# Fitting a nanobody to a greasy site with a charged rim

A surface that mixes hydrocarbon with charge asks two things of a binder: to cover the nonpolar patches closely, and to avoid stranding charged groups away from water. This site on L-2-amino-thiazoline-4-carboxylic acid hydrolase from Thermoproteota posed that problem, with aliphatic and aromatic side chains lying among arginines and glutamates. No experiment stands behind the structures or binding outcomes described here; all are predictions.

Target sequence: MAEGGGEQKRLDMRRLSWVRMYNAYFQAMVVEELVEQATKALGTDAAFRAVAEITRKGAMRGFKVLHEEARKAGVDLSGLSLREVLEYEVRCHSFAIEGMGVPFQLWERLEELEPGRRYALHAGRCNYAERVKRLPATCAVCLGFFSGILTRFGHDTRWVRSRERARQLCHLPPEQRPRYVVYRDPGTPLPQCRIVVERLECPDQQREGEG

Starting nanobody: QVQLQESGGGLVAAGGSLRLSCAASGNTLRIISMGWYRQAPGKERELVASIVLFRNLVYADSVKGRFTISRDNAKNTVYLAMASLKPEDTAVYYCAAAPAGFIIDFRRVLNDPDYWGQGTQVTVSS

This is the structural model for those sequences.
Amino acid sequence: MAEGGGEQKRLDMRRLSWVRMYNAYFQAMVVEELVEQATKALGTDAAFRAVAEITRKGAMRGFKVLHEEARKAGVDLSGLSLREVLEYEVRCHSFAIEGMGVPFQLWERLEELEPGRRYALHAGRCNYAERVKRLPATCAVCLGFFSGILTRFGHDTRWVRSRERARQLCHLPPEQRPRYVVYRDPGTPLPQCRIVVERLECPDQQREGEG
Amino acid sequence: QVQLQESGGGLVAAGGSLRLSCAASGNTLRIISMGWYRQAPGKERELVASIVLFRNLVYADSVKGRFTISRDNAKNTVYLAMASLKPEDTAVYYCAAAPAGFIIDFRRVLNDPDYWGQGTQVTVSS
Repeated sequence: MAEGGGEQKRLDMRRLSWVRMYNAYFQAMVVEELVEQATKALGTDAAFRAVAEITRKGAMRGFKVLHEEARKAGVDLSGLSLREVLEYEVRCHSFAIEGMGVPFQLWERLEELEPGRRYALHAGRCNYAERVKRLPATCAVCLGFFSGILTRFGHDTRWVRSRERARQLCHLPPEQRPRYVVYRDPGTPLPQCRIVVERLECPDQQREGEG
Repeated sequence: QVQLQESGGGLVAAGGSLRLSCAASGNTLRIISMGWYRQAPGKERELVASIVLFRNLVYADSVKGRFTISRDNAKNTVYLAMASLKPEDTAVYYCAAAPAGFIIDFRRVLNDPDYWGQGTQVTVSS
């Protein structure tokens, strides 16, 4: 290719346009219309569950494709730790990329609260803060997403509405329990957001050896 | 912008060893791969070794078992330990790095990284 660098740059700008269009479509369809229509049809609590499960399954399917493309390039994503998957999200979504637009949510910082067991992702400003006030099921988009991506990377994670509700998962047979739970920290006021990922600990569960 | 600074190149006898270092500075938060590429006279530049997404190591077949890539996360530095060097390893070695995007294209990340060092010469004498 006589203009390899120039041609590559033009192709990159066309990819950026497609990514920007896809991101705008995702926001309109998933964050706005799905949440609003599900809330109207089902009420907030049922909408939250529906939206979270839809976005969980969507994330799992989408990141299956990512894993397959990585393997074709000689990159094996299956060995990443929980911390590394969360760090991956920060590196991909920590600030706007000029020419690519803003991702559906920016995550500025990963906090390691308890290594291997408890982490928090911080956003100084939730892109959906005003919408969350009127349509609380909007938060299900992020919780579903994280539950799906972490699970795809080998860290079985389920969303819960609160840390207190995580104990309900302990009624499941041990082999059906997720390794981790994800929830929004209620102590962080909008427009800020803090998403916590932590190991599920049940009264009948031995703490050591899990990781 | 990210700046990459290589060091450790030089002249070495066949069978010998060298250790290259590459320090990254600037806006390194989004970097998801760092690695080494080489270009011998009259040949196209080729991947030697890369670390992608923290611990995923990729090596060219020609260097497997002889070269080891490693990283010091605290210093944003990658190293290439080269052992059992052969005359055909003679080349300019470049450090390169690629940032994350919303969608990671791993073939592009490995084949055409965005940031490049100035290169360091490695010469292996017969």

Numbering runs sequentially along each chain and follows no antibody convention. The nanobody began with CDR1 beside target Arg91, CDR2 around target Tyr88, and CDR3 spread over the neighboring helices and loops. Each mutant was made from, and compared with, the best design so far, called the incumbent.

## 1. L53V, R55K and I103F

When L53V, R55K and I103F were introduced into the starting nanobody, predicted binding improved. In CDR2, Val53 kept leucine's contact with target Tyr88 and added Leu77 and Leu80. Lys55 preserved arginine's salt bridge to target Glu84, while also touching Leu80 and hydrogen-bonding to the Gly79 backbone. In CDR3, Phe103 reached target Val19 and Tyr22, where isoleucine had found no steady partner. Together these gains apparently outweighed losses that included binder Asp105's salt bridge to target Arg15. The mutant became the incumbent.

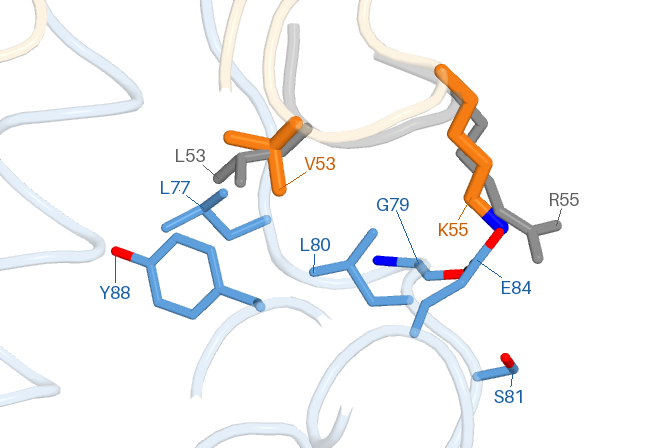
R55K and L53V near target Leu77, Gly79, Leu80, Glu84 and Tyr88, with old side chains gray, new ones orange and target residues blue. In every panel, a dashed line is a polar contact in that particular model; only those that persist from model to model count as bonds in the text.

## 2. V53T and F54Y

V53T with F54Y was expected to lower affinity sharply, and no reliable docking emerged. Val53 had occupied a nonpolar patch, and Phe54 had lain against target Glu84, Glu87, Tyr88 and Arg91. Each change added a hydroxyl, which is costly to bury without a partner; either could have been responsible.

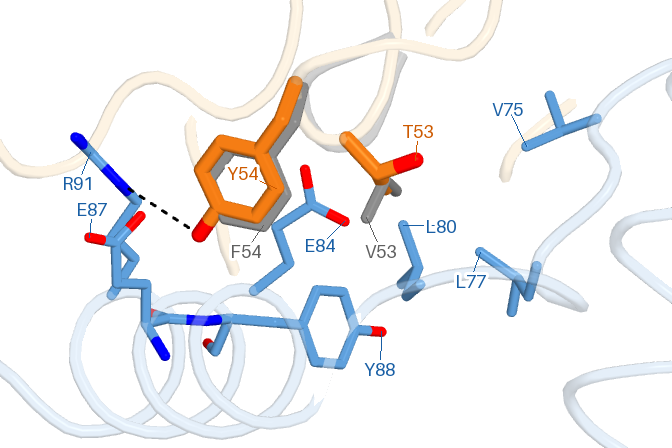
F54Y and V53T near target Leu77, Leu80, Glu84, Glu87, Tyr88 and Arg91.

## 3. N56S and D112E

Compared with the incumbent, the binder carrying N56S and D112E showed a gain in predicted affinity. Ser56 in CDR2 kept asparagine's hydrogen bond to the backbone of target Asp76 but no longer touched Val75. CDR3 position 112 had no steady contact before or after. The contacts did not explain the gain, and both changes were carried forward.

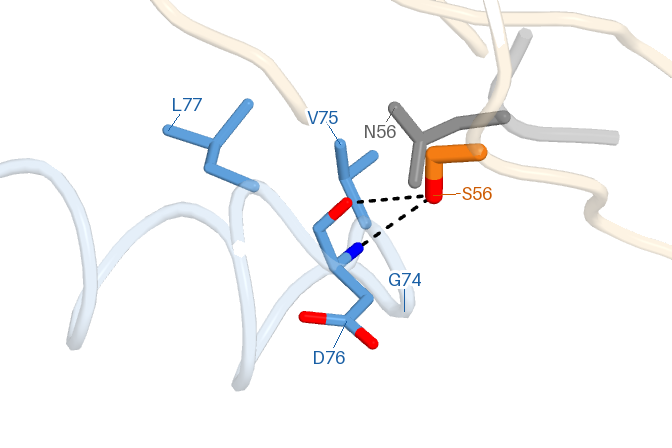
N56S beside target Val75, Asp76 and Leu77.

## 4. G101M and F103L

Introducing G101M and F103L into CDR3 left modelled binding essentially unchanged. Met101 rested against target Ile97, which glycine had only grazed. Leu103 held target Val19 but lost Tyr22, and binder Arg107 lost its salt bridge to target Glu69. Gains and losses may have cancelled, and the incumbent stayed.

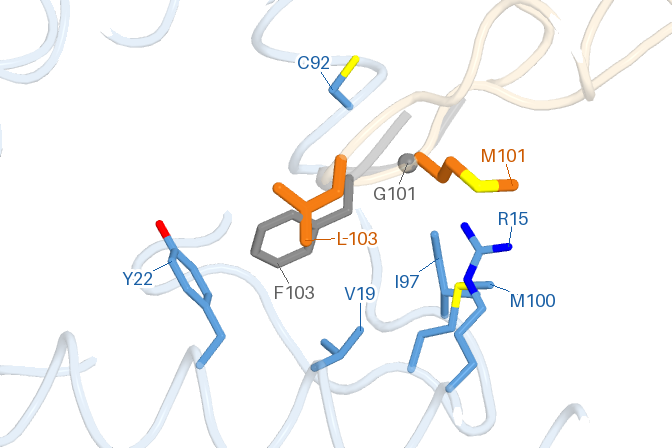
F103L and G101M near target Val19, Tyr22, Cys92 and Ile97.

## 5. G101T and F106E

G101T and F106E together were predicted to reduce affinity severely, leaving the binding mode uncertain. Gly101 had made little contact, but Phe106 of CDR3 had sat among target Leu66, Ala70, Val75 and Leu77. A carboxylate there would give up water for no countercharge, making F106E the likelier cause.

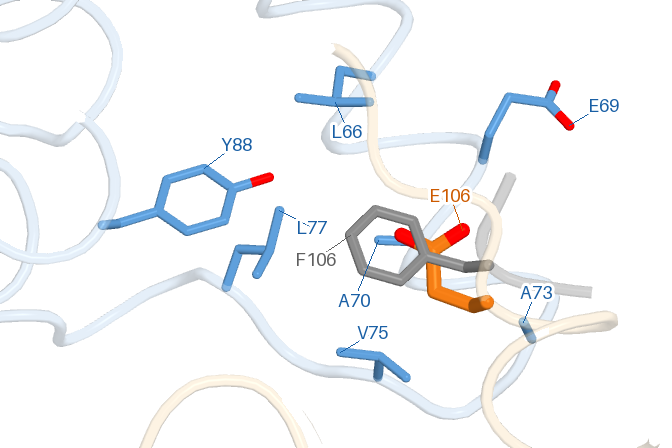
F106E among target Leu66, Ala70, Val75 and Leu77.

## 6. L29R and V53L

Relative to the incumbent, the mutant with L29R and V53L lost predicted affinity. Arg29 in CDR1 kept a main-chain hydrogen bond to target Arg91 and added a bond to the Glu108 backbone. Leu53, although larger than valine, lost target Leu80, and binder Phe102 lost a backbone hydrogen bond to target Cys92. As in the first mutant, valine seemed the better shape for this patch.

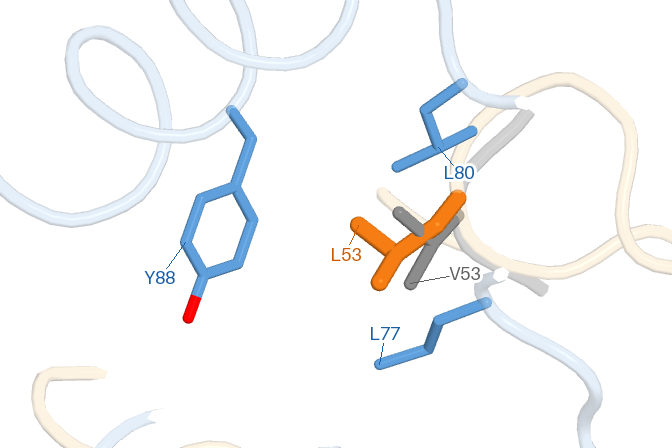
V53L beside target Leu77, Leu80 and Tyr88.

## 7. P99L and G101E

With P99L and G101E in CDR3, computed binding improved. Glu101 formed a salt bridge with target Arg15, which glycine could not offer; position 99 still had no steady contact. The pose shifted, and binder Phe102 gained contacts with target Phe95, Ile97 and Phe104 while losing its backbone bond to Cys92. The bridge between binder Arg107 and target Glu69 also went. The new charge pair may have helped, as may a loop reshaped by removing proline and glycine. This mutant became the incumbent.

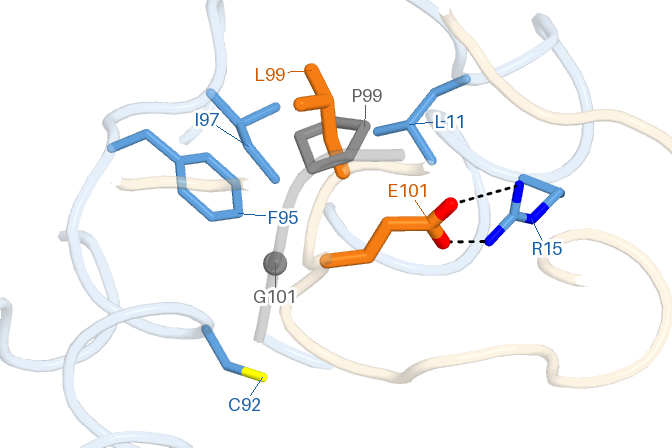
G101E and P99L near target Arg15, Cys92, Phe95 and Ile97.

## 8. R30W, F54N and E101F

The combination of R30W, F54N and E101F was expected to cut affinity drastically, and the complex could not be modelled with confidence. Arg30 in CDR1 had leaned on target Phe95, Phe54 had covered the helix around target Tyr88, and Glu101 had paired with target Arg15. With bulk added, a ring removed and a charge erased at once, the cause could not be assigned.

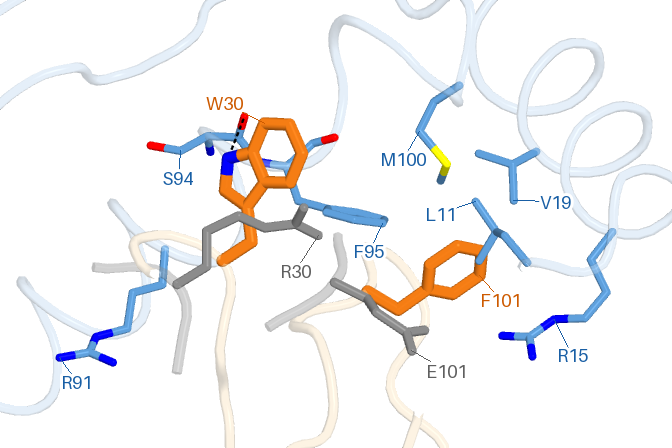
E101F and R30W near target Arg15, Arg91 and Phe95.

## 9. V52M, A100E and P113Q

Against the incumbent, the binder with V52M, A100E and P113Q showed a large predicted loss of affinity and no dependable pose. Val52 in CDR2 had touched target Val75, while Pro113 in CDR3 had no steady contact. Ala100, also in CDR3, had fitted against target Arg91 and Cys92. Glutamate there may have lacked room, despite the attractive charge nearby.

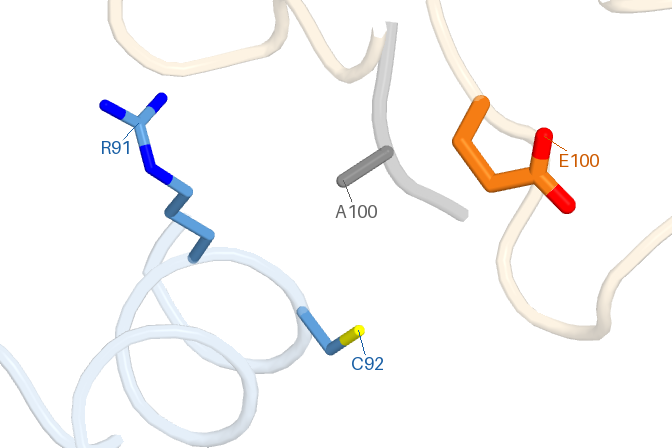
A100E beside target Arg91 and Cys92.

## 10. F54K, S56R and E112Q

When F54K, S56R and E112Q were introduced, predicted binding weakened greatly and the orientation became uncertain. Position 112 had been free of steady contacts. Lys54 and Arg56 might have seemed good partners for target Glu84, Glu87 and Asp76, but they replaced a broad ring and a compact backbone ligand. Opposite charge was probably no substitute for fit.

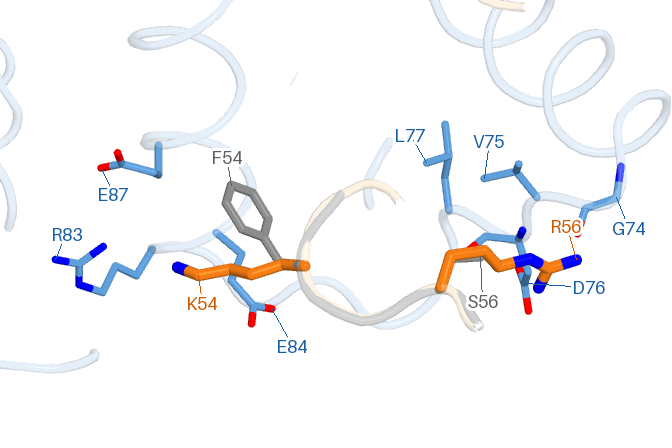
F54K and S56R, laid onto the earlier design's pose, near target Asp76, Glu84 and Glu87.

## 11. F103Y and F106L

F103Y with F106L was predicted to lower affinity steeply. Tyr103 exchanged target Tyr22 and Phe104 for Arg15 and Val19. Leu106 kept target Ala70 and Val75 but no longer reached Leu66 or Leu77, and binder Ile104 lost target Cys92. Leucine appeared too small for the pocket, although the tyrosine may also have contributed.

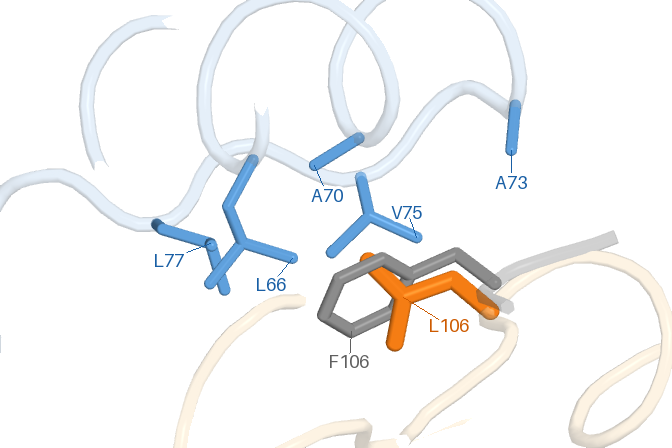
F106L among target Leu66, Ala70, Val75 and Leu77.

## 12. F102I and D105Y

Compared with the incumbent, the CDR3 mutant carrying F102I and D105Y showed lower modelled affinity. Phe102 had spanned target His93, Phe95, Ile97, Met100, Phe104 and Leu106; isoleucine retained only Ile97 and Phe104. Tyr105 found no steady partner where aspartate had brushed target Arg15, and binder Glu101's salt bridge disappeared. Underfilling of the hydrophobic loop was a plausible cause.

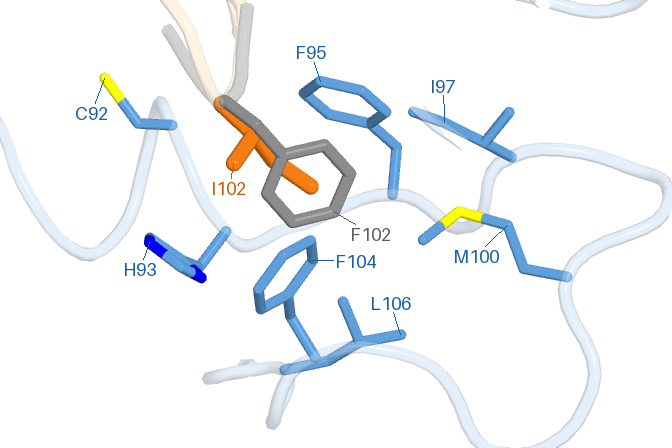
F102I among target His93, Phe95, Ile97, Met100, Phe104 and Leu106.

## 13. R30G, A100P and E101N

Introducing R30G, A100P and E101N weakened predicted binding. Gly30 gave up target Phe95 and only skimmed Arg91 and Ser94. Pro100 kept target Cys92 but traded Arg91 for Phe95, and neutral Asn101 lost the bridge to target Arg15. Binder Phe102 also shed contacts, so the loss may have been spread across several positions.

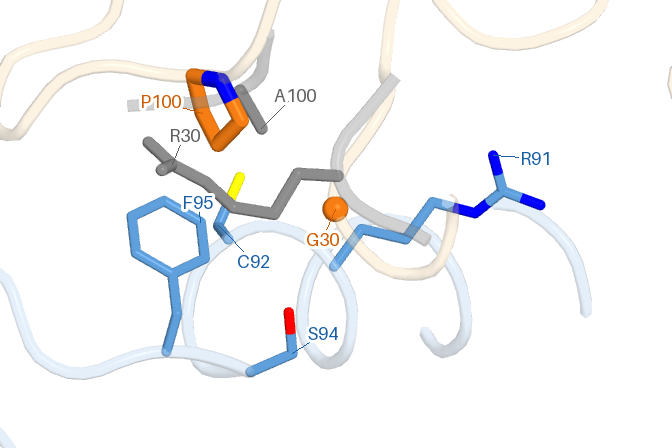
A100P and R30G near target Arg91, Cys92, Ser94 and Phe95.

## 14. I32F, F103P and F106L

I32F, F103P and F106L were together expected to reduce affinity heavily. Phe32 in CDR1 firmed up a faint contact with target Tyr88, but Pro103 left target Tyr22 and Phe104 for Val19, and binder Phe102 lost part of its hold. Leu106 again fell short of target Leu66 and Leu77, strengthening the inference that this pocket needed the ring.

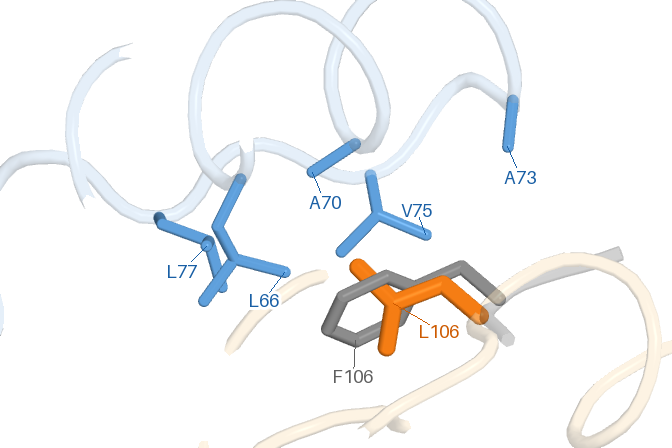
F106L among target Leu66, Ala70, Ala73, Val75 and Leu77.

## 15. V52M, V53F and F103M

Relative to the incumbent, the binder with V52M, V53F and F103M showed a computed loss of affinity. Met52 moved from target Val75 to Leu80 and Tyr88, while Phe53 took over the surface that binder Phe54 had covered. Phe54 lost target Glu87 and Arg91, and binder Lys55 lost its bond to target Gly79. Met103 kept target Tyr22 but not Phe104. The added bulk seemed to push CDR2 out of register.

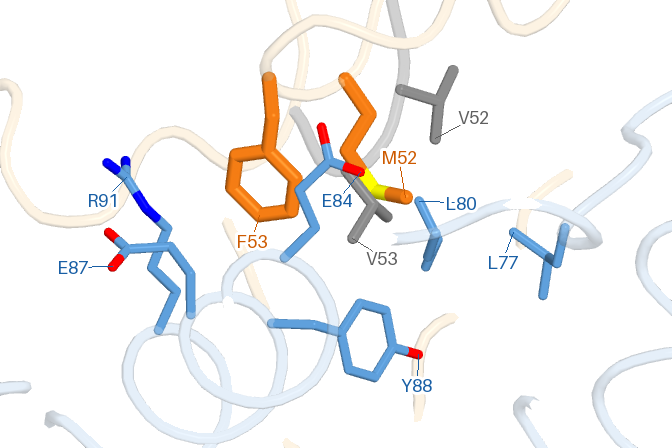
V53F and V52M, with the old binder laid onto the new pose, near target Leu80, Glu84, Glu87, Tyr88 and Arg91.

## 16. S56E, L110D and D114E

With S56E, L110D and D114E in place, predicted binding fell sharply and no convincing complex was obtained. Ser56 had bonded to the backbone of target Asp76, which could repel a glutamate. In CDR3, aspartate replaced Leu110's nonpolar contact with target Ala73, while Asp114 had lacked a steady partner. Either new charge could have been at fault.

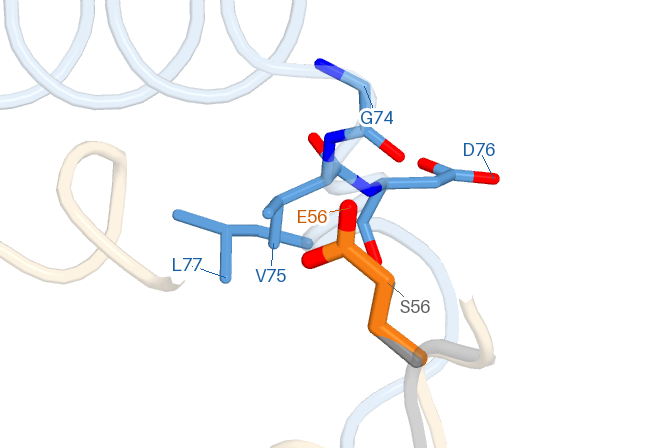
S56E, laid onto the earlier design's pose, beside target Val75 and Asp76.

## 17. R30Y and A100S

R30Y with A100S was expected to lower affinity greatly. Tyr30 kept target Phe95 and hydrogen-bonded to the Ser94 backbone; Ser100 bonded to the backbone of target Arg91 but lost Cys92. Meanwhile, binder Phe102 withdrew from target Ile97, Met100 and Leu106 and touched Tyr22. The new hydrogen bonds apparently did not repay the displacement of that ring.

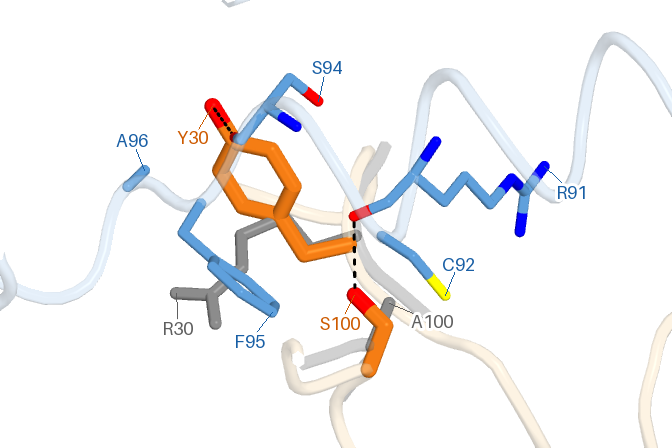
R30Y and A100S near target Arg91, Cys92, Ser94 and Phe95.

## What the predictions favored

The best design was mutant 7, which had accumulated L53V, R55K, N56S, P99L, G101E, I103F and D112E. Its interface was modelled with confidence, and its predicted binding was far better than that of the starting nanobody.

Final sequence: QVQLQESGGGLVAAGGSLRLSCAASGNTLRIISMGWYRQAPGKERELVASIVVFKSLVYADSVKGRFTISRDNAKNTVYLAMASLKPEDTAVYYCAAALAEFFIDFRRVLNEPDYWGQGTQVTVSS

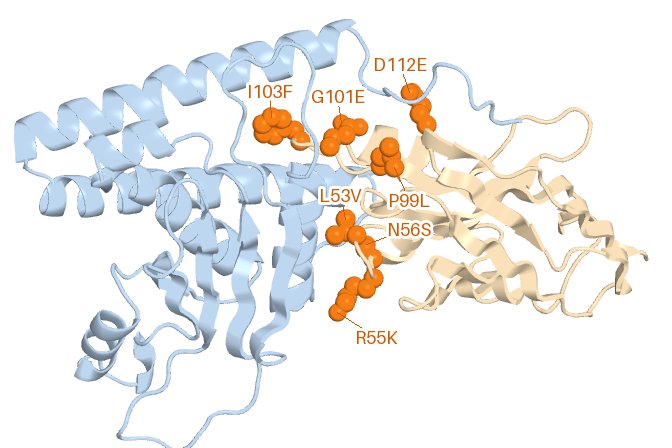
The final complex, with the target pale blue, the binder pale orange and side chains that differ from the start as orange spheres.

Because no change was tested alone, the preferences at individual positions remained inferences. The predictions favored an interface carried by phenylalanines: binder Phe54 against the helix bearing target Tyr88 and Arg91, binder Phe102 in the loop around target Ile97, and binder Phe106 in the pocket lined by target Leu66 and Leu77. Binder Phe103, beside target Tyr22, seemed more negotiable, since one mutant with leucine there held level.

Around these rings, the models preferred compact side chains: binder Val52, Val53 and Ala100 for nonpolar contact, and Ser56 for a hydrogen bond to the target backbone. Charge was favored where it had a reachable partner, with binder Lys55 meeting target Glu84 and binder Glu101 meeting target Arg15. The predictions argued against shrinking the rings at binder positions 54, 102 and 106, crowding positions 52, 53 and 100, or putting polar and charged groups in place of close nonpolar contacts.